# Shaping a nanobody against a PEP-CTERM protein

The target is a PEP-CTERM sorting domain-containing protein from Sphaerotilaceae bacteria. Its modelled binding site consists mostly of loops, with a few strand residues, and mixes hydrophobic side chains with acidic ones.

Target sequence: MKHRHLLAAGLLSLAGLTSAQAAVVNLAANGNWNDFLVGELLAVDGGLGWIDNSGEALSFSFTVAAGTVGRLTVVDAGFAGDVFSVVAKGVGLGNTSAVAVQGYAAAPDAGTDFDLALTTPAFSRGIYAFQAGTYSVSGLLVQSVLDDFGPLNSTVGALKLEVSAVPEPATVTLLLAGLGLAGAARRRRTQ

The binder is a nanobody (VHH) of 121 residues.

Starting sequence: QVQLVESGGGLVQPGGSLRLSCAASGFAFSIFDMNWVRQPPGKGLEWVSGISGLDGKTTYADSVEGRFTIIRDNDKKMVYLQMTSLKTEDTAVYYCARYPNYRSRITLDHEGQGTQVTVSS

Predicted complex (target, then binder):
């Protein structure tokens, strides 16, 4: 008990003074892609966590307003065959979808075309629902495309946030309020 | 779509200088190795120089070492080849090329349309 008390007090003091910088991107609920990298040699602190173009650890913060549900889409890009684990508020949300391990020479390459990646089954993706609240999301590469020497440990991915109102029993009312969708739904003809 | 667009070629006298540029788009430029390769008239492709995306390490063919300098700008997604002390044997079409990493220089992944360099009196 005394031993644990001394260690805990000392660690708390040092941790508060020496925290490393990390990049935080404020993620708008606008459905636009925000990219991240993984690069074992580029990462300032090493490892396979998400990083920015400077190699700094990268996380995405966002708020889901009361009365709405957030939908976070995470997609692998570049060479197909990478899988990410996704974490929010320190809690694992699960991995992006299972895909085959690929060698870089044969893997499909979406580059930074995240929409193409999302519609191509070889690229891993995850869709995560969020209730109202404030979140910080990060990730880790857990399966890598292979080069001639083993895991490449280098890739690009992206995420986007979309929010929607909690659906009501009167779904027709929501469709009528949505100009484009309401028009299409009502084109059922009896003529 | 992955694109590489070379520019800056031209006619120059022996001993002269040129700077080639390569504009990259459609991929995560900073994590790829970038290279210059060239094709002399009537000959096959010849590797000239490379620069790692991960650590910025540069490498050169023996024939150009000390005369050419490869430079990258990750923010602008540009690769440059600064050429000095040009010789007639440097006459070639120069291509910007992407490799998966600096360890694998055998297979080009993508290359641009090229830019002509002609060194003559």
């Amino acid at each position: 008990m005394k031993h644990r008390h001394l260690l805990a007090a000392g660690l708390l003091s040092l941790a508060g003074l020496t925290s490393a910088q990390a990049a935080v991107v404020n993620l708008a609920a606008n459905g636009n892609w925000n990219d991240f990298l993984v690069g074992e040699l580029l990462a300032v602190d090493g490892g396979l966590g998400w990083i920015d173009n400077s190699g700094e650890a990268l996380s995405f913060s966002f708020t889901v307003a009361a009365g709405t549900v957030g939908r976070l889409t995470v997609v692998d890009a570049g060479f197909a065959g990478d899988v990410f684990s996704v974490v929010a508020k320190g809690v694992g949300l699960g991995n992006t979808s299972a895909v085959a391990v690929q060698g870089y020479a044969a893997a499909p390459d979406a580059g930074t075309d995240f929409d193409l990646a999302l519609t191509t089954p070889a690229f891993s993706r995850g869709i995560y629902a969020f209730q109202a609240g404030t979140y910080s999301v990060s990730g880790l590469l857990v399966q890598s495309v292979l080069d001639d020497f083993g895991p490449l440990n280098s890739t690009v991915g992206a995420l986007k946030l979309e929010v929607s109102a909690v659906p009501e029993p009167a779904t027709v009312t929501l469709l009528l309020a949505g100009l484009g969708l309401a028009g299409a739904a009502r084109r059922r003809r009896t003529q | 779509q992955v694109q590489l667009v070379e520019s800056g070629g031209g006619l120059v006298q022996p001993g002269g200088s040129l700077r080639l540029s390569c504009a990259a788009s459609g991929f995560a430029f900073s994590i790829f190795d970038m290279n210059w390769v060239r094709q002399p008239p009537g000959k096959g492709l010849e590797w000239v120089s490379g620069i790692s995306g991960l650590d910025g390490k540069t490498t050169y063919a023996d024939s150009v070492e000390g005369r050419f300098t490869i430079i990258r700008d990750n923010d602008k997604k540009m690769v440059y080849l600064q050429m000095t002390s040009l010789k007639t044997e440097d006459t070639a079409v120069y291509y910007c090329a992407r490799y998966p990493n600096y360890r694998s220089r055998i297979t080009l992944d993508h290359e641009g349309q090229g830019t002509q360099v002609t060194v003559s009196s």

All structures and binding outcomes here are computed, not measured. Each variant is compared with the working design, the best so far, which begins as the starting sequence. Mutations are always in the binder, and numbering is sequential along each chain.

## Variant 1

Q: How should Gly26Asn + Arg103Leu bind relative to the working design?

A: Binding is predicted to be impaired. Binder Gly26 hydrogen-bonds through its backbone to target Thr112, while binder Arg103 forms a salt bridge with target Asp147 and rests against target Phe149. The variant cannot be placed reliably, but leucine has no charge to sustain that bridge.

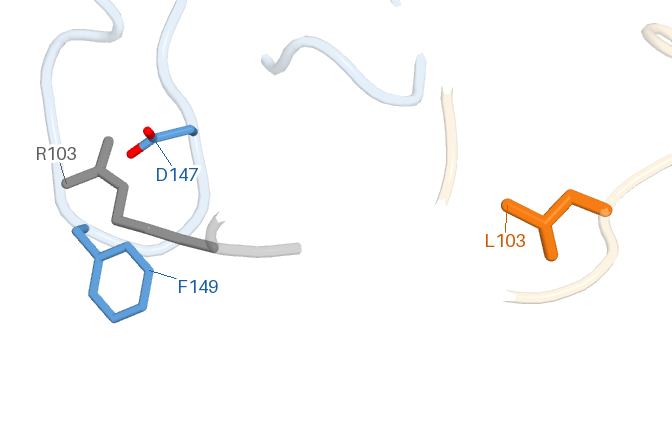
Arg103Leu overlaid on the earlier pose near target Asp147 and Phe149, with the old side chain gray, the new one orange and target residues blue. Throughout, dashed lines are the polar contacts of just the one model drawn; a bond that most other predictions lack is treated as absent in the text.

## Variant 2

Q: What does Ile31Val + Phe32Tyr + Leu54Arg do to affinity?

A: It lowers predicted affinity. Binder Ile31, Phe32 and Leu54 sit against target Thr155, Phe79 and Leu41, respectively. Their replacements' contacts are uncertain, though putting a charge beside a leucine may be one cost.

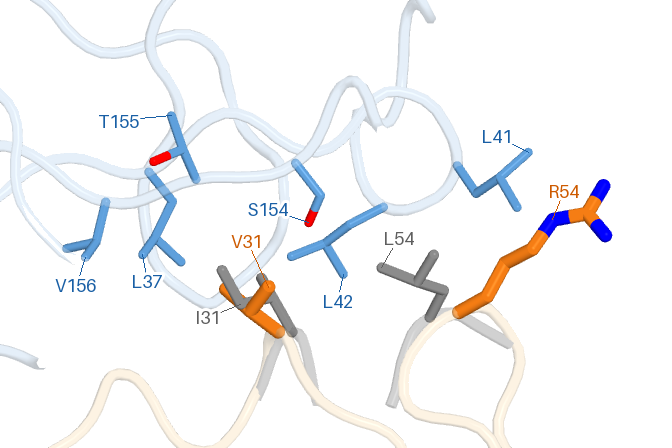
Leu54Arg and Ile31Val overlaid on the earlier pose near target Leu41, Leu42 and Thr155.

## Variant 3

Q: If you tried Phe27Thr + Asp109Val, what would you anticipate?

A: A decline in computed binding. Binder Phe27 only grazes target Gly111 and Thr112, and binder Asp109 lies near the target's own Asp109. Removing a like charge might seem helpful, so these contacts do not explain the result, and no dependable new pose emerges.

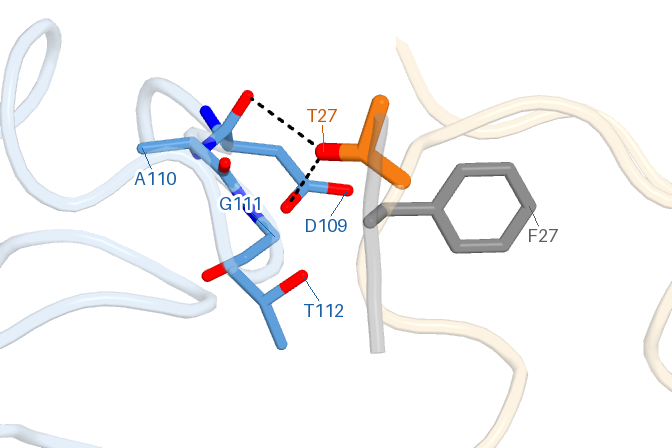
Phe27Thr beside target Gly111 and Thr112.

## Variant 4

Q: Good or bad for binding: Leu54Ile + Pro100Gly + Arg103Lys?

A: Bad, by prediction. The original residues touch target Leu41, Tyr104 and Asp147, respectively, and the new arrangement is unresolved. Glycine removes the proline ring that meets the tyrosine and may also loosen the binder's loop.

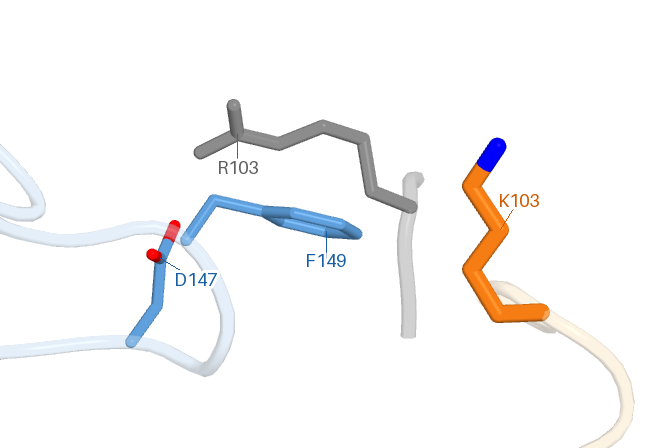
Arg103Lys overlaid on the earlier pose near target Asp147 and Phe149.

## Variant 5

Q: Is Leu54Asp + Arg98Tyr + Asp109Glu affinity-enhancing, affinity-reducing or neutral?

A: Affinity-reducing, as modelled. Binder Arg98 pairs with target Asp109, a salt bridge tyrosine cannot make. Position 54 also brings an acid toward hydrophobic target Leu41. Either could hurt, but there is no trustworthy pose to check.

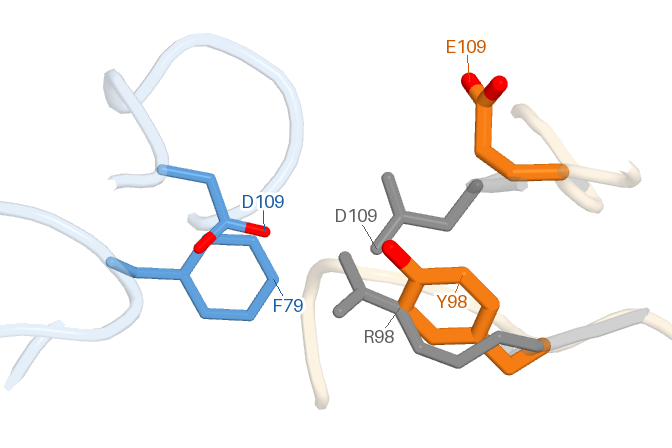
Asp109Glu and Arg98Tyr overlaid on the earlier pose near target Phe79 and Asp109.

## Variant 6

Q: Ala28Thr + Leu54Val + Pro100Ile would impair recognition of the target. True?

A: True, recognition is predicted to suffer. The original side chains lean on target Val156, Leu41 and Tyr104, respectively. All three replacements branch close to the backbone and might fit awkwardly, although their placement is uncertain.

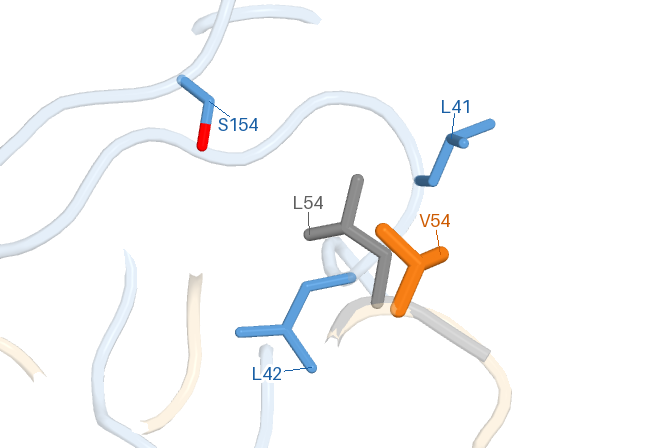
Leu54Val overlaid on the earlier pose near target Leu41, Leu42 and Ser154.

## Variant 7

Q: What is the expected outcome of Phe27Met + Ile31Glu + Phe32Met?

A: Weaker predicted binding than the working design. The model settles on no clear arrangement. Plausible costs are the charge replacing binder Ile31 against target Thr155 and the loss of binder Phe32's ring against target Phe79.

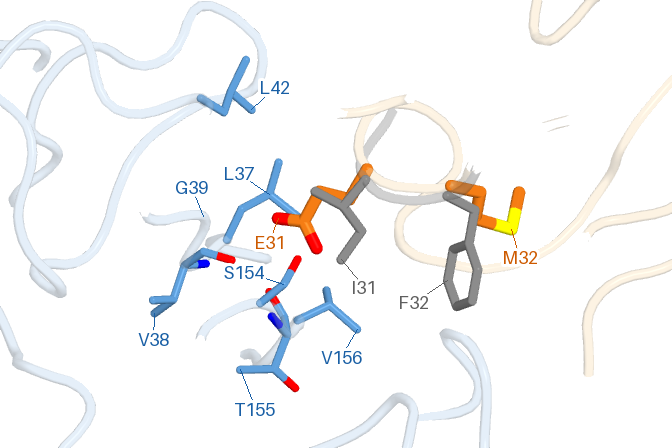
Ile31Glu and Phe32Met overlaid on the earlier pose near target Leu37, Leu42 and Thr155.

## Variant 8

Q: What does Gly26Ser + Ser30Thr + Arg103Glu do to affinity?

A: Computed affinity falls. Binder Gly26 and Ser30 hydrogen-bond to target Thr112 and Asn53, respectively, and whether those bonds survive is unclear. Reversing the charge at binder position 103 could turn attraction to target Asp147 into repulsion.

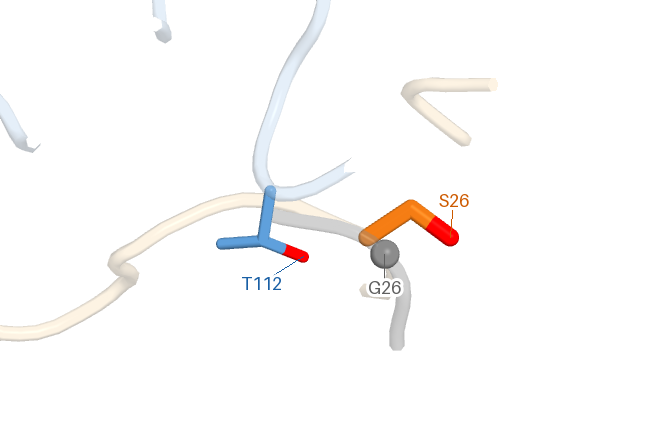
Gly26Ser beside target Thr112.

## Variant 9

Q: What would you anticipate from Gly26Val + Arg98Lys + Asp109Trp?

A: A predicted decline in binding, so the starting sequence remains the working design. No convincing pose is found. Valine might disturb the backbone bonding to target Thr112, and lysine may not reproduce arginine's pairing with target Asp109.

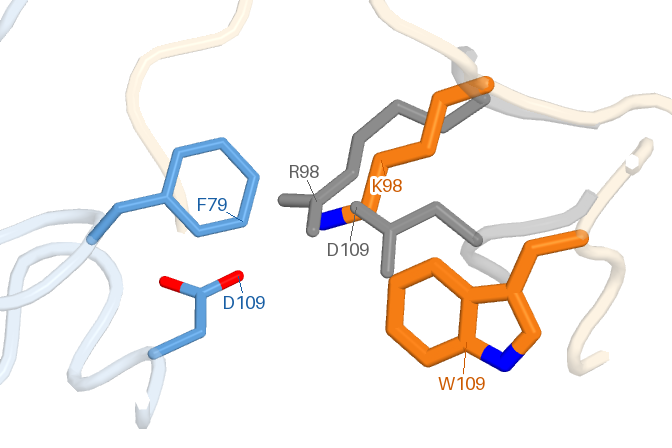
Asp109Trp and Arg98Lys overlaid on the earlier pose near target Phe79 and Asp109.

## Variant 10

Q: Good or bad for binding: Ser30Gln + Lys57Thr + Ile106Gly?

A: Good, with a large predicted gain, and all three mutations enter the working design. Binder Gln30 keeps the hydrogen bond to target Asn53, and its longer side chain also reaches target Leu37. Binder position 57 makes no lasting contact before or after, while position 106 goes from none to brushing target Tyr104 and Asp148.

The nanobody also shifts. Its Tyr102 meets target Leu41, and its Thr107 gains a backbone hydrogen bond with target Tyr104. Its Arg103 now bonds to the backbone of target Pro151 and pairs with target Glu40. Glycine's flexibility may let the loop resettle, but no single mutation can take the credit.

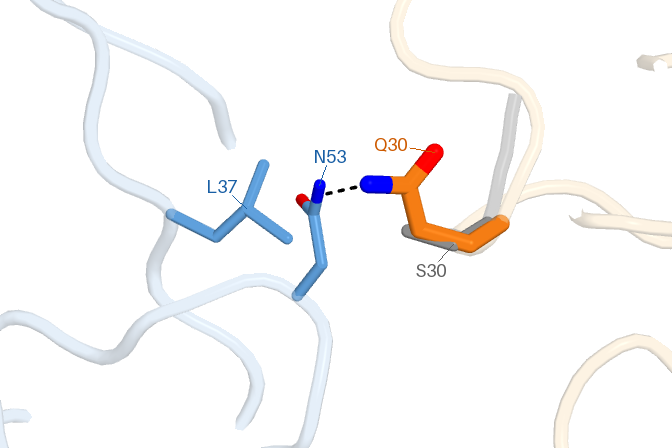
Ser30Gln beside target Leu37 and Asn53.

## Variant 11

Q: Is Gln30Gly + Arg103Lys affinity-enhancing, affinity-reducing or neutral?

A: Strongly affinity-reducing in the prediction. Binder Gly30 gives up target Leu37 and Asn53 and merely skims target Leu42. Binder Lys103 keeps the bond to target Pro151 but loses the salt bridge to target Glu40, despite being positive. Both losses may contribute.

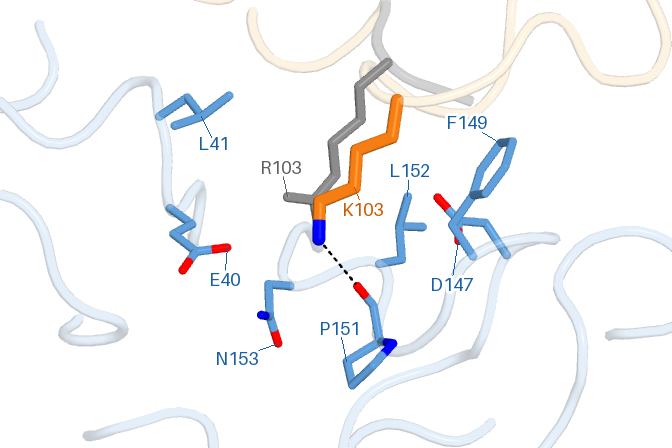
Arg103Lys beside target Glu40, Asp147, Phe149 and Pro151.

## Variant 12

Q: Asn101Thr + Ser104Glu would impair recognition. True?

A: True, and the predicted loss is large. Binder Asn101 lies against target Leu152 and binder Ser104 lightly touches target Phe149, but neither replacement holds a contact. The pose moves, and binder Thr107 loses its bond to target Tyr104. An added acid may be unwelcome near target Asp147 and Asp148.

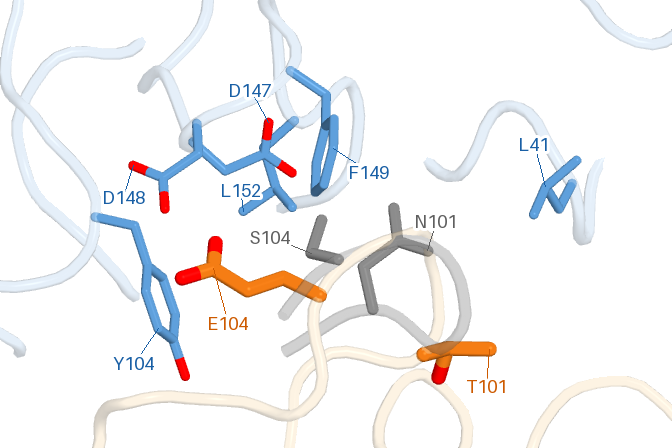
Ser104Glu and Asn101Thr beside target Asp147, Asp148, Phe149 and Leu152.

## Variant 13

Q: How should Asn101Trp + Arg103Met compare with the working design?

A: Binding is expected to be far weaker. The variant has no reliable placement. Tryptophan may be too bulky where asparagine meets target Leu152, and methionine cannot replace arginine's polar links to target Glu40 and Pro151.

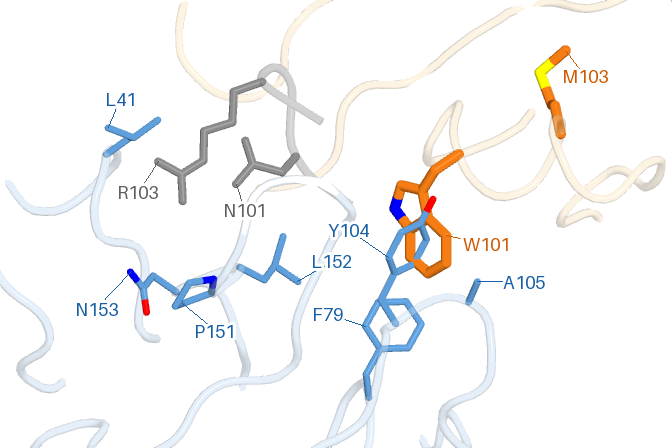
Asn101Trp and Arg103Met overlaid on the earlier pose near target Tyr104, Pro151 and Leu152.

## Variant 14

Q: What does Gln30Met + Leu54Phe do to affinity?

A: It raises predicted affinity, and both mutations join the working design. Binder Met30 gives up glutamine's hydrogen bond but nestles against target Leu37, Leu42 and Asn53. Binder Phe54 extends leucine's contact with target Leu41 to target Leu42.

Elsewhere, binder Ile31 picks up target Leu37 and Leu42, and binder Arg105 meets target Phe149. Fuller coverage of the leucine patch probably outweighs the lost bond.

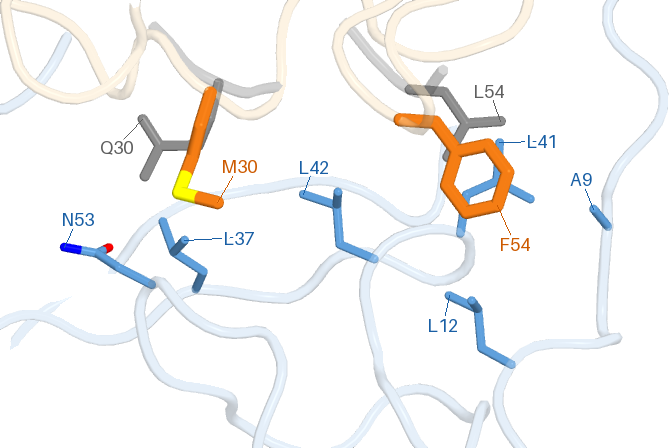
Leu54Phe and Gln30Met beside target Leu37, Leu41, Leu42 and Asn53.

## Variant 15

Q: If you tried Phe54Leu + Tyr102Ser, what would you anticipate?

A: Essentially no change in predicted binding, so the working design stays. Binder Leu54 still reaches target Leu41 and Leu42, while binder Ser102 touches target Leu152 instead of Leu41.

As the nanobody repositions, its Tyr99 gains target Tyr104 and Asp147, and its Ser104 gains target Phe149. Its Ile31, Arg105 and Thr107 lose their links to target Leu42, Phe149 and Tyr104, respectively. The gains and losses seem to cancel.

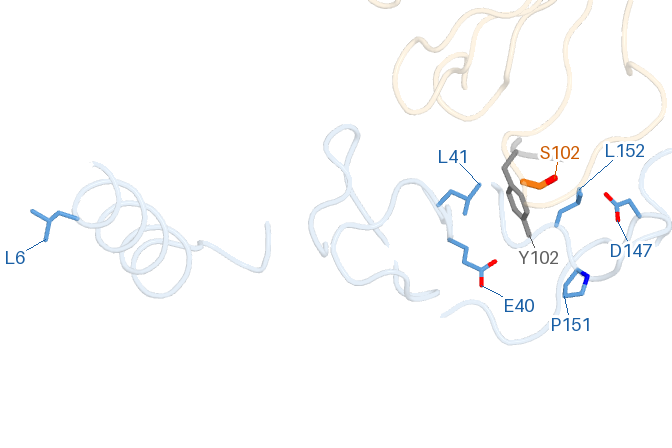
Tyr102Ser beside target Glu40, Leu41 and Leu152.

## Variant 16

Q: Good or bad for binding: Pro100Ile + Arg103Ile?

A: Bad, by a wide predicted margin. Binder Ile100 keeps proline's contacts with target Tyr104 and Leu152 and adds target Phe79. However, binder Arg103, which in the working design engages target Asp147, Phe149 and Pro151, gives way to an isoleucine that scarcely reaches target Asp148.

The pose changes, separating binder Arg105 from target Phe149 and breaking binder Thr107's bond to target Tyr104. The added hydrophobic contact apparently cannot repay these losses.

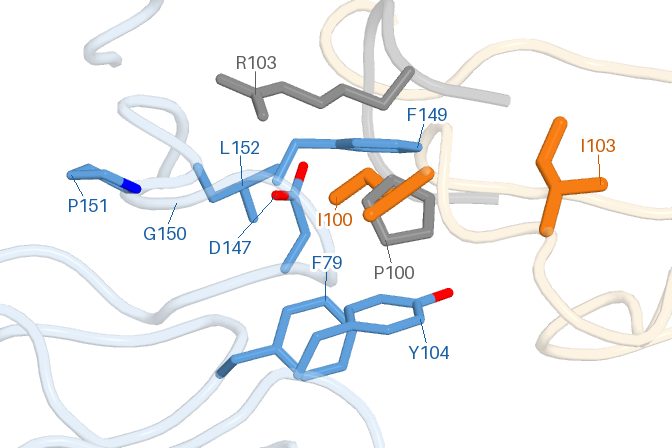
Pro100Ile and Arg103Ile beside target Phe79, Tyr104, Asp147 and Phe149.

## What this target wants from a binder

The best design overall is variant 14, which differs from the start by Ser30Met + Leu54Phe + Lys57Thr + Ile106Gly. It is predicted to bind far better than the start, with moderate confidence in the modelled interface.

Final sequence: QVQLVESGGGLVQPGGSLRLSCAASGFAFMIFDMNWVRQPPGKGLEWVSGISGFDGTTTYADSVEGRFTIIRDNDKKMVYLQMTSLKTEDTAVYYCARYPNYRSRGTLDHEGQGTQVTVSS

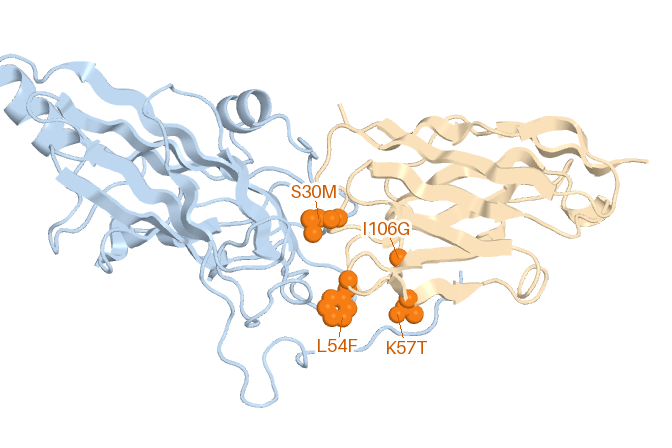
The final complex, with the target pale blue, the binder pale orange and side chains that differ from the start as orange spheres.

Every variant combines mutations, so preferences at single positions are inferences.

Over target Leu37, Leu41 and Leu42, the predictions favor hydrophobic cover: binder Met30, Ile31 and phenylalanine at 54. Leucine at 54 does about as well when paired with binder Ser102.

At the acidic spots they favor arginine, with binder Arg98 facing target Asp109 and binder Arg103 facing target Asp147 and the backbone of target Pro151. Every variant replacing binder Arg103 fares worse, even with lysine.

They also favor keeping binder Gly26 and Ala28 small, against target Thr112 and Val156. Rings appear to suit the target's aromatics, with binder Phe32 on target Phe79 and binder Pro100 on target Tyr104. Binder Thr57 and Gly106 accompany a large gain despite making little or no contact.

The predictions argue against placing charges on the leucine patch, adding acids near target Asp147, shrinking binder position 30 to glycine, or giving up either arginine's salt bridge.